# Designing an antibody against a bacterial deaminase

The target is a bacterial protein containing a CMP/dCMP-type deaminase domain. The site spans helices, strands and neighbouring loops, mixing hydrophobic side chains with charged ones.

Target sequence: MNSFMELAIKEARKGMKKGHGGPFGAVLVYDGKVIAKAHNTVIKDHDSTCHAEMSVIREANKKFKNFNLSWCEIYTTGQPCKMCEAAINWAKIKKVYYGNTYKEAMNMGFDDEKGNNKGLEIKRIDSEETVKLVEEWNSLSKKHIY

The binder is an antibody Fv, the variable domains of a heavy chain (HC) and a light chain (LC).

Starting sequences: VH: EVQLVESGGGLIQPGGSLRLSCAASGLSFPGRSVSWVRQAPGKGLEWVSVILPGNDEYYADSVKGRFTISRDNSKNTLYLQMNSLRAEDTAVYYCARLVIEDDSWGQGTLVTVSS VL: DIQMTQSPSSLSASVGDRVTITCQASQDEAILLNWYQQKPGKAPKLLIYDENLLQTGVPSRFSGSGSGTDFTFTISSLQPEDIATYYCQQDFIDGSTFGQGTRLEIK

Co-folded model of the target and the binder:
């Protein structure tokens, strides 16, 4: 068994045993060096976004003081959901290794239809005012694109 | 097979300077973290410094400001520049990977700081 | 600033004995808590990572336990080749800290 997946599984069991959330764990690795490990704490932290993957990304960004994790790999016990996959992309993480498929997570009772949010309504408003922020940003001489 | 070979140790007077080298084979240093760990004679292990794949450098408080870690990717070699040496810097210096999947250590090189 | 306190500093035991070494961290902030073995005249070797996970090829008589700030390393039945100094080690993104070591001898 891969050592980093073993760590991720151990995290998942820890969280499940303590009632922190579903049995999901993740490990972030930088050239064989473990830089973060976490498990789901959605229940413990009352935060719908506290998936294992989100937690390792946030922890690493804080510790490195860097939003770019492009040298890192993530090992996670379950296939990343749409939110976690998007976060992985924003972090520039190049490799993801996962165990259980999305369908297997559904069999554990976590039925989150990938890519669907029924009843979500999205409207564009006040664009004449918000475009002023675009103009202000574009006028800055020092800015960082990410 | 990964092999790490340290060199550059020797006898030096207090206040002197010395540069250690660690040559690697079977492992490419670009994109890899590598550490220095030292051990005073008859004493325990003390972590000294690490250079990360992104070239961030970190140091133990005991050596900060006096030692500089660096690498030359074209030579696949890690360096430790040691300045303002003190008697308490006397130790065997190891080059080490300190990662789960690659627990590679060199044989060590002895640095003796004495009058 | 994390410090590692390891006990005892030295230990003498007979072949077949159960050996226990403890390690206490000043804070619960390390990513990993590991155990290293260093035989006389040799470089250290990783035995246990993340408190209780055995490195590949390490005999099952070695084990680890603990959480938070208190950790234990155990040899269930001491063998002659286990003569060594043992170190706990905390691993961080920006560095590492070793305990002061426990020298293990056979009676």
């Amino acid at each position: 068994m891969n050592s980093f997946m073993e760590l991720a599984i151990k995290e998942a069991r820890k969280g499940m045993k303590k009632g922190h959330g579903g049995p999901f764990g993740a490990v972030l690795v930088y050239d064989g060096k473990v830089i973060a490990k976490a498990h789901n704490t959605v229940i413990k932290d009352h935060d719908s976004t506290c998936h294992a993957e989100m937690s390792v990304i946030r922890e690493a960004n804080k510790k490195f003081k860097n939003f770019n994790l492009s040298w890192c790999e993530i090992y996670t016990t379950g296939q990343p959901c749409k939110m976690c996959e998007a976060a992985i992309n924003w972090a520039k993480i190049k490799k993801v290794y996962y165990g259980n498929t999305y369908k297997e997570a559904m069999n554990m009772g976590f039925d989150d239809e990938k890519g669907n949010n029924k009843g979500l309504e999205i409207k564009r408003i006040d664009s004449e005012e918000t475009v002023k922020l675009v103009e202000e940003w574009n006028s800055l001489s020092k800015k960082h694109i990410y | 097979e990964v092999q790490l070979v340290e060199s550059g140790g020797g006898l030096i007077q207090p206040g002197g300077s010395l540069r250690l080298s660690c040559a690697a084979s079977g492992l490419s240093f670009p994109g890899r973290s590598v550490s220095w760990v030292r051990q005073a004679p008859g004493k325990g292990l003390e972590w000294v410094s690490v250079i990360l794949p992104g070239n961030d450098e970190y140091y133990a408080d005991s050596v900060k400001g006096r030692f500089t870690i660096s690498r030359d990717n074209s030579k696949n070699t890690l360096y430790l520049q040691m300045n303002s040496l003190r008697a308490e810097d006397t130790a065997v210096y190891y080059c080490a990977r300190l990662v789960i999947e690659d627990d590679s250590w060199g044989q060590g090189t002895l640095v003796t700081v004495s009058s | 600033d994390i410090q590692m306190t390891q006990s005892p500093s030295s230990l003498s035991a007979s072949v077949g004995d159960r050996v226990t070494i403890t390690c206490q961290a000043s804070q619960d902030e390390a990513i990993l808590l590991n155990w290293y073995q260093q035989k006389p005249g040799k470089a250290p070797k990783l035995l246990i990572y993340d408190e209780n996970l055995l490195q590949t090829g390490v005999p099952s008589r070695f084990s680890g336990s603990g959480s938070g700030t208190d950790f234990t390393f155990t040899i269930s039945s001491l063998q002659p080749e286990d003569i060594a100094t043992y170190y706990c080690q905390q691993d961080f993104i920006d560095g590492s800290t070793f305990g002061q070591g426990t020298r293990l001898e056979i009676k």

Numbering runs sequentially along each chain, and residues without HC or LC belong to the target. All structures and binding outcomes here are computed, not measured. Each round alters the reference, meaning the best design so far.

## Round 1: I to F at LC position 93

Q: If the reference acquires this change, which way does binding move?

A: Upward, the prediction says, and the change is kept. LC F93 rests against I35, K63 and F64, just as the isoleucine does. The larger aromatic ring may fill this mostly hydrophobic patch more completely.

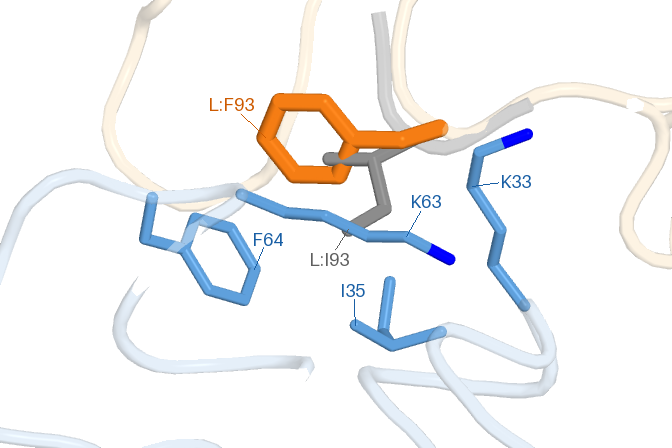
I to F at LC position 93, with the old side chain gray, the new one orange, and target K33, I35, K63 and F64 blue. These views use one predicted model apiece and draw its polar contacts as dashes; the text goes by what most predictions agree on, which may be fewer bonds.

## Round 2: Y to N, L to H and F to E at LC positions 49, 53 and 93

Q: Is this combination favourable or unfavourable for binding?

A: Strongly unfavourable, as modelled, so the reference stands. In the reference, LC Y49 hydrogen-bonds to S3 and E6, LC L53 lies against E6, L7 and K10, and LC F93 covers I35, K63 and F64. The variant cannot be placed reliably. Losing so much nonpolar surface may be the cause, though no single change can be blamed.

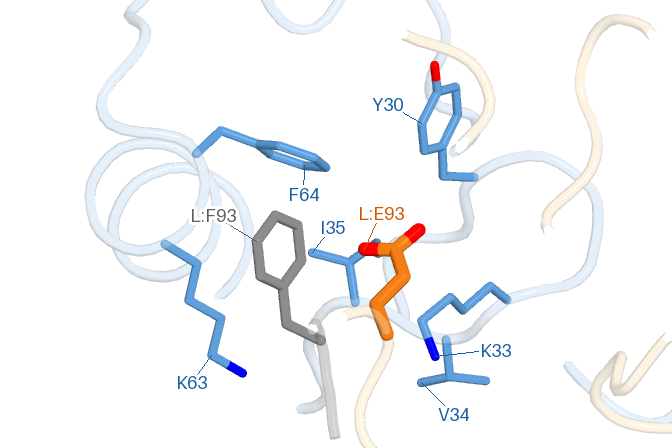
F to E at LC position 93, overlaid on the reference pose near I35, K63 and F64.

## Round 3: I to Y at LC position 31

Q: Is binding lost with this change?

A: Yes, predicted binding declines, and isoleucine stays. LC I31 sits against V34 and I35 and makes a backbone hydrogen bond with K37. Tyrosine instead leans on K37 and K63 and hydrogen-bonds to E59 and K63. These new contacts apparently cannot replace the close fit along the strand.

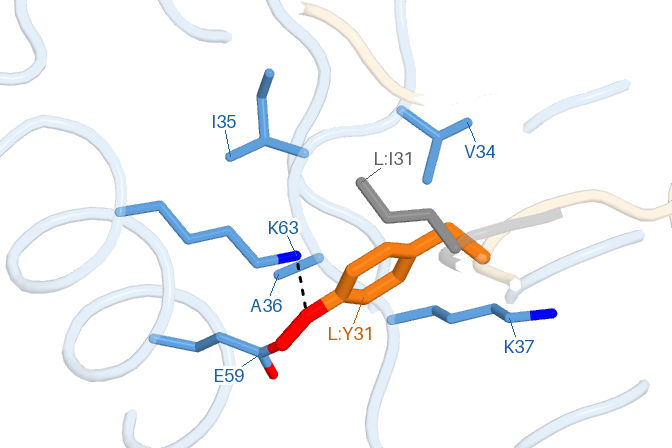
I to Y at LC position 31, with V34, I35, K37, E59 and K63.

## Round 4: G to N at HC position 31; E to I and I to T at LC positions 29 and 31

Q: Does this variant gain or lose affinity?

A: It is predicted to lose a great deal, and is dropped. In the reference, HC G31 only grazes D31 and LC E29 has no lasting contact, whereas LC I31 engages V34, I35 and K37. That makes the threonine a suspect, but the variant has no dependable pose and the changes cannot be separated.

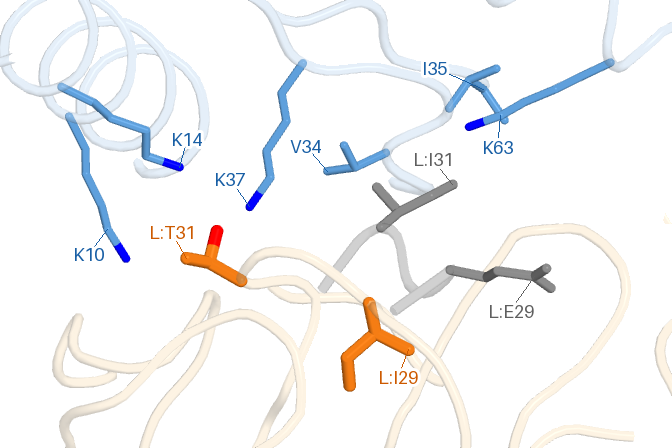
E to I and I to T at LC positions 29 and 31, overlaid on the reference pose near V34, I35 and K37.

## Round 5: G to E and V to Y at HC positions 54 and 99; D to E at LC position 50

Q: Judge this variant: does binding drop?

A: Yes, computed binding drops sharply, and the reference holds. Beforehand, HC G54 makes a backbone hydrogen bond with Y30, HC V99 touches G32, and LC D50 forms salt bridges with K10 and K37. All three replacements are larger, so crowding is possible, but no reliable complex emerges to show it.

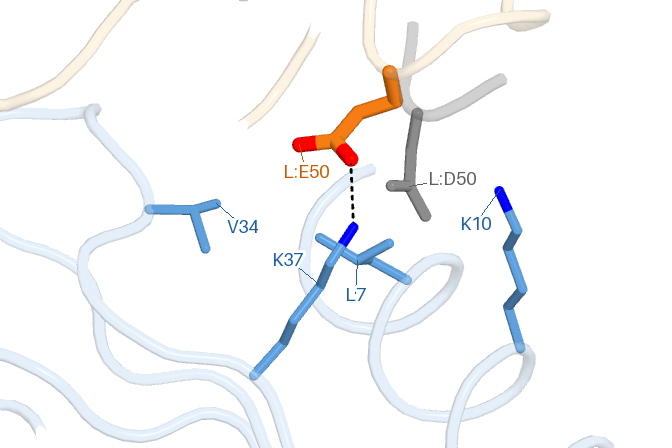
D to E at LC position 50, with L7, K10, V34 and K37.

## Round 6: L to V at LC position 32

Q: Suppose the reference takes this change: where does binding go?

A: Downward, by prediction, so leucine remains. LC L32 touches both L7 and V34, while the shorter valine reaches only V34. Nearby contacts rearrange, with LC I31 losing I35 and LC F92 taking over K63 from LC F93. Leucine may help seat its neighbours.

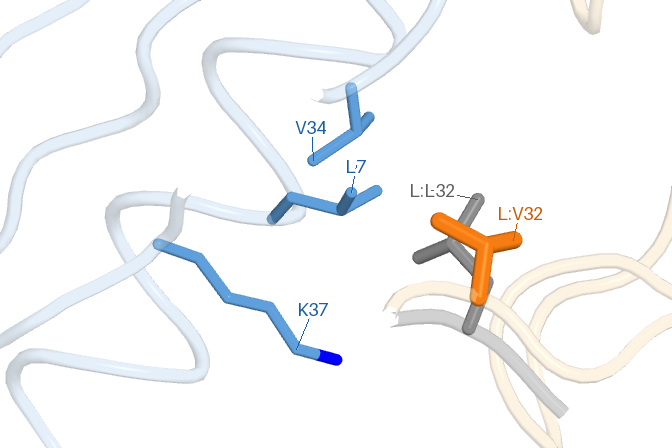
L to V at LC position 32, with L7, V34 and K37.

## Round 7: L to D at LC position 53

Q: Is this change favourable or unfavourable?

A: Unfavourable for predicted binding, and it is discarded. Leucine lies across E6, L7 and K10. Aspartate forms a salt bridge with K10 but sits near the similarly charged E6, while LC E51 loses its own K10 bridge and LC Y49 leaves L7. The variant seems to sacrifice packing merely to swap one ion pair for another.

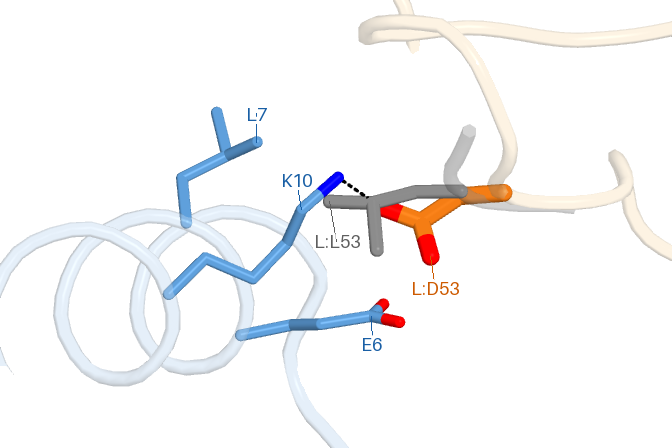
L to D at LC position 53, with E6, L7 and K10.

## Round 8: L to G at LC position 32

Q: Does this change cost binding?

A: Yes, modelled binding weakens, and the reference is unchanged. Glycine gives up the L7 and V34 contacts and only brushes K37. Next door, LC I31 loses its hold on V34, I35 and K37, again suggesting that leucine supports the loop.

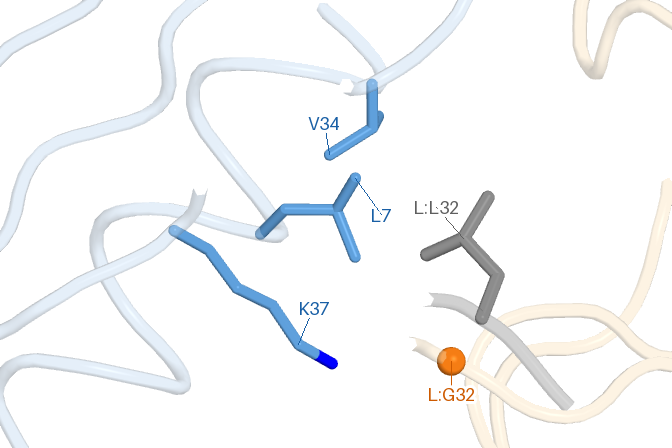
L to G at LC position 32, with L7, V34 and K37.

## Round 9: F to R at LC position 93

Q: Is affinity gained or lost here?

A: A large loss is predicted, so phenylalanine stays. Its ring covers I35, K63 and F64, whereas the arginine variant finds no convincing placement. A positive charge probably suits neither the hydrophobic residues nor the lysine.

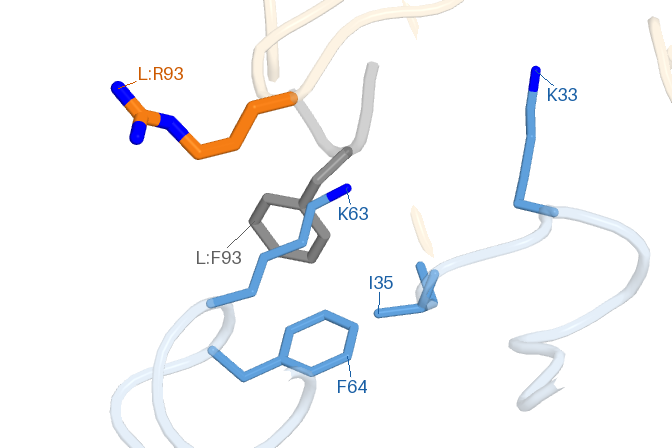
F to R at LC position 93, with K33, I35, K63 and F64.

## Round 10: Y to I, D to S and L to G at LC positions 49, 50 and 53

Q: Weigh this combination: does binding fall?

A: Yes, predicted binding falls steeply, and nothing is kept. The original residues together grip the helix bearing S3, E6, L7 and K10, and the variant has no trustworthy pose. Removing a phenol ring, a charge and a hydrophobic side chain at once plausibly undoes that grip.

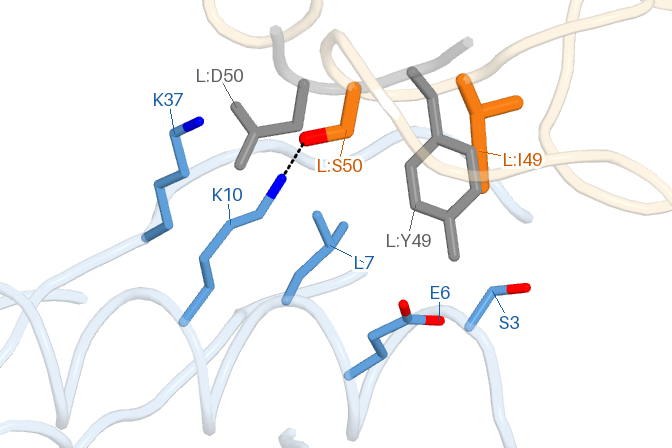
Y to I and D to S at LC positions 49 and 50, with S3, E6, L7, K10 and K37.

## Round 11: I to V, L to I and F to A at LC positions 31, 32 and 93

Q: If the reference acquires all three, which way does binding move?

A: Downward, according to the prediction, so none is adopted. LC V31 keeps V34 and K37 but loses I35, LC I32 keeps V34 but loses L7, and LC A93 leaves K63 and F64 and scarcely reaches I35. Together, they suggest that hydrophobic side chains also need suitable size and shape.

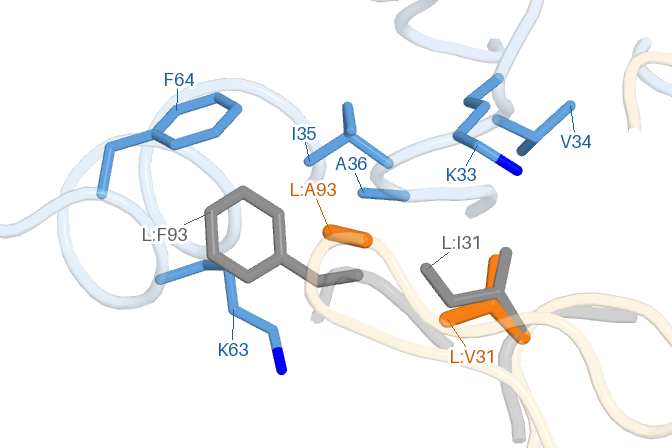
I to V and F to A at LC positions 31 and 93, with V34, I35, K63 and F64.

## Round 12: G to R at HC position 54

Q: Is this change favourable or unfavourable for binding?

A: Favourable, as computed, and it joins the reference. Arginine retains the backbone hydrogen bond with Y30 and adds packing against Y30 and W71. Its long chain and flat guanidinium group suit aromatic surfaces, which may outweigh the loss of the hydrogen bond from LC Y49 to S3.

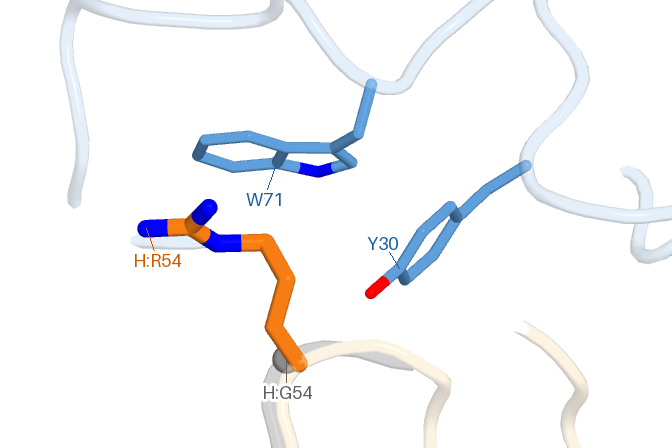
G to R at HC position 54, with Y30 and W71.

## Round 13: S to V at HC position 33; D to Y and F to E at LC positions 50 and 93

Q: Is binding lost with these changes?

A: Yes, a severe decline is predicted, and the reference stands. There, HC S33 makes a backbone hydrogen bond with D31, LC D50 pairs with K10 and K37, and LC F93 covers the patch around F64. The variant cannot be positioned with confidence. Lost charge pairing and lost aromatic packing could both contribute.

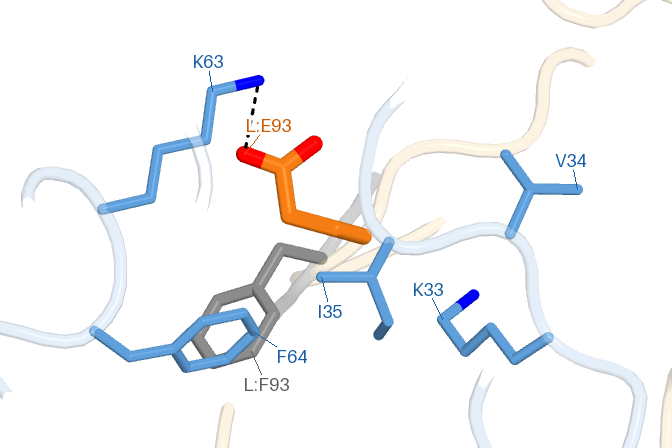
F to E at LC position 93, with I35, K63 and F64.

## Round 14: L to N at LC position 32

Q: Does this variant gain or lose affinity?

A: It loses predicted affinity and is set aside. In the current reference, leucine touches only V34, as does asparagine, so the direct contacts do not explain the result. Several hydrogen bonds appear elsewhere, but LC I31 loses I35, LC L53 loses K10, and HC R32 loses its salt bridge with D31. A polar residue here may unsettle the wider fit.

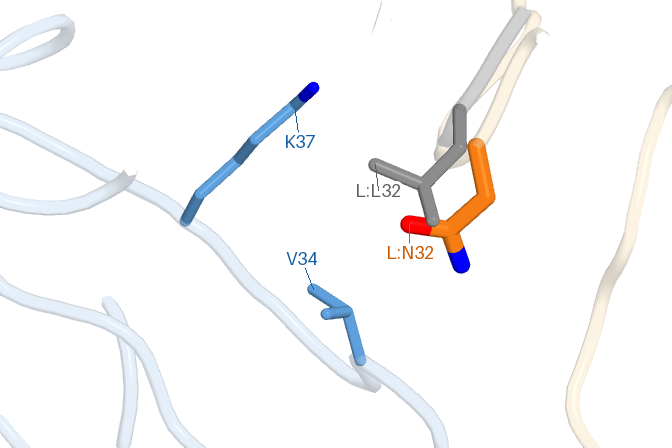
L to N at LC position 32, with V34 and K37.

## Round 15: E to Y at HC position 101

Q: Judge this change: does binding drop?

A: Yes, computed binding drops, so glutamate remains. Both residues rest on S3 and F4 and hydrogen-bond to the S3 backbone, and tyrosine adds a bond to N2. Elsewhere, LC Y49 regains its S3 bond and LC L53 loses K10. These contacts offer no clear explanation.

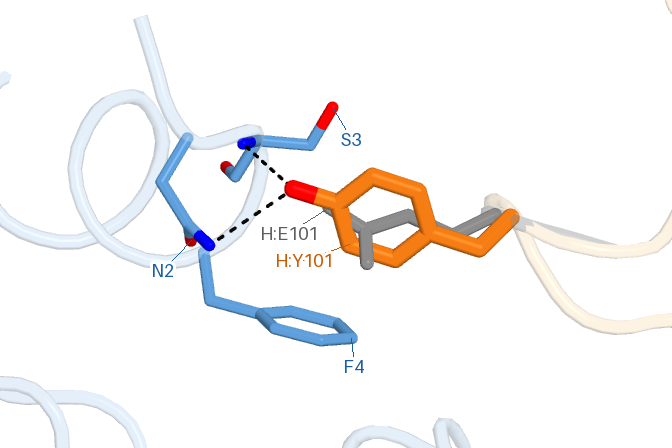
E to Y at HC position 101, with N2, S3 and F4.

## Round 16: N to D, D to E and F to D at LC positions 52, 91 and 92

Q: Suppose the reference takes these changes: where does binding go?

A: Upward, by prediction, and all three are kept. LC D52 turns a hydrogen bond with K10 into a salt bridge, and LC E91 preserves the bridge with K33. LC D92 pairs with K63, whereas the phenylalanine only skims K33. Hydrogen bonds also appear from HC S33 to D31 and HC L98 to K33, and LC I31 reaches A36. Better charge matching is a plausible reason, but the credit belongs to the set.

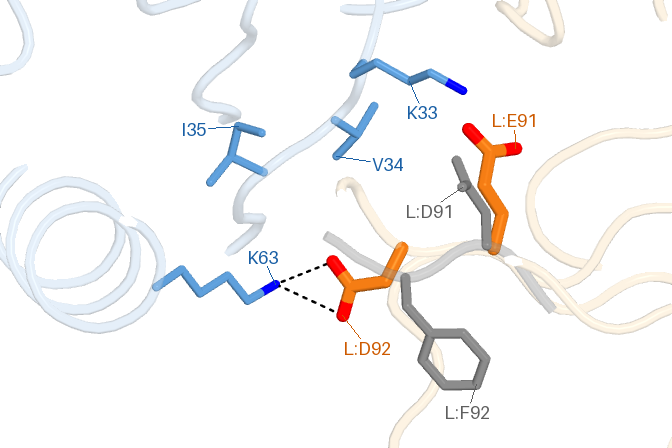
D to E and F to D at LC positions 91 and 92, with K33, V34, I35 and K63.

## The resulting design

The best design overall carries the changes from rounds 1, 12 and 16: HC R54 and LC D52, E91, D92 and F93. It is predicted to bind far better than the starting design, with moderate confidence in the modelled interface.

Final sequences: VH: EVQLVESGGGLIQPGGSLRLSCAASGLSFPGRSVSWVRQAPGKGLEWVSVILPRNDEYYADSVKGRFTISRDNSKNTLYLQMNSLRAEDTAVYYCARLVIEDDSWGQGTLVTVSS VL: DIQMTQSPSSLSASVGDRVTITCQASQDEAILLNWYQQKPGKAPKLLIYDEDLLQTGVPSRFSGSGSGTDFTFTISSLQPEDIATYYCQQEDFDGSTFGQGTRLEIK

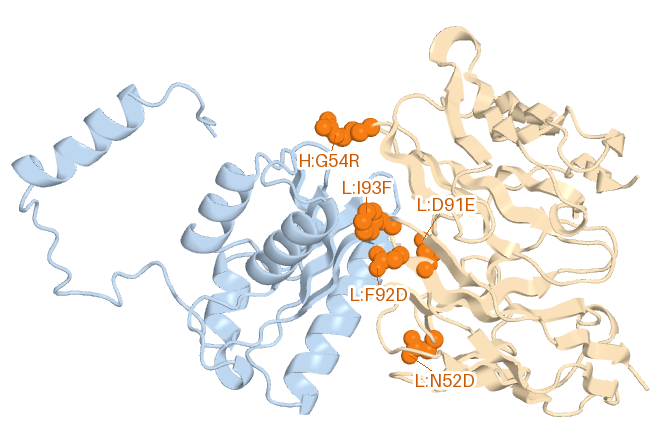
The whole final complex, with the target pale blue, the binder pale orange, and side chains that differ from the start as orange spheres.

## What this target wants from a binder

The predictions favour well-fitted hydrophobic packing: isoleucine at LC 31 and leucine at LC 32 around V34, leucine at LC 53 against the L7 helix, and phenylalanine at LC 93 over I35 and F64. LC Y49 adds packing and hydrogen bonds, though it is never changed alone.

Around this core, they favour acidic side chains at LC positions 50, 51, 52, 91 and 92, facing target K10, K37, K33 and K63. HC R32 and HC R97 pair with D31, arginine at HC 54 covers Y30 and W71, and glutamate at HC 101 is preferred to tyrosine beside S3 and F4.

They disfavour smaller or polar replacements for LC L32, tyrosine at LC 31, and charge in place of packing, such as aspartate at LC 53 or arginine at LC 93. An extra hydrogen bond or salt bridge does not by itself promise stronger predicted binding.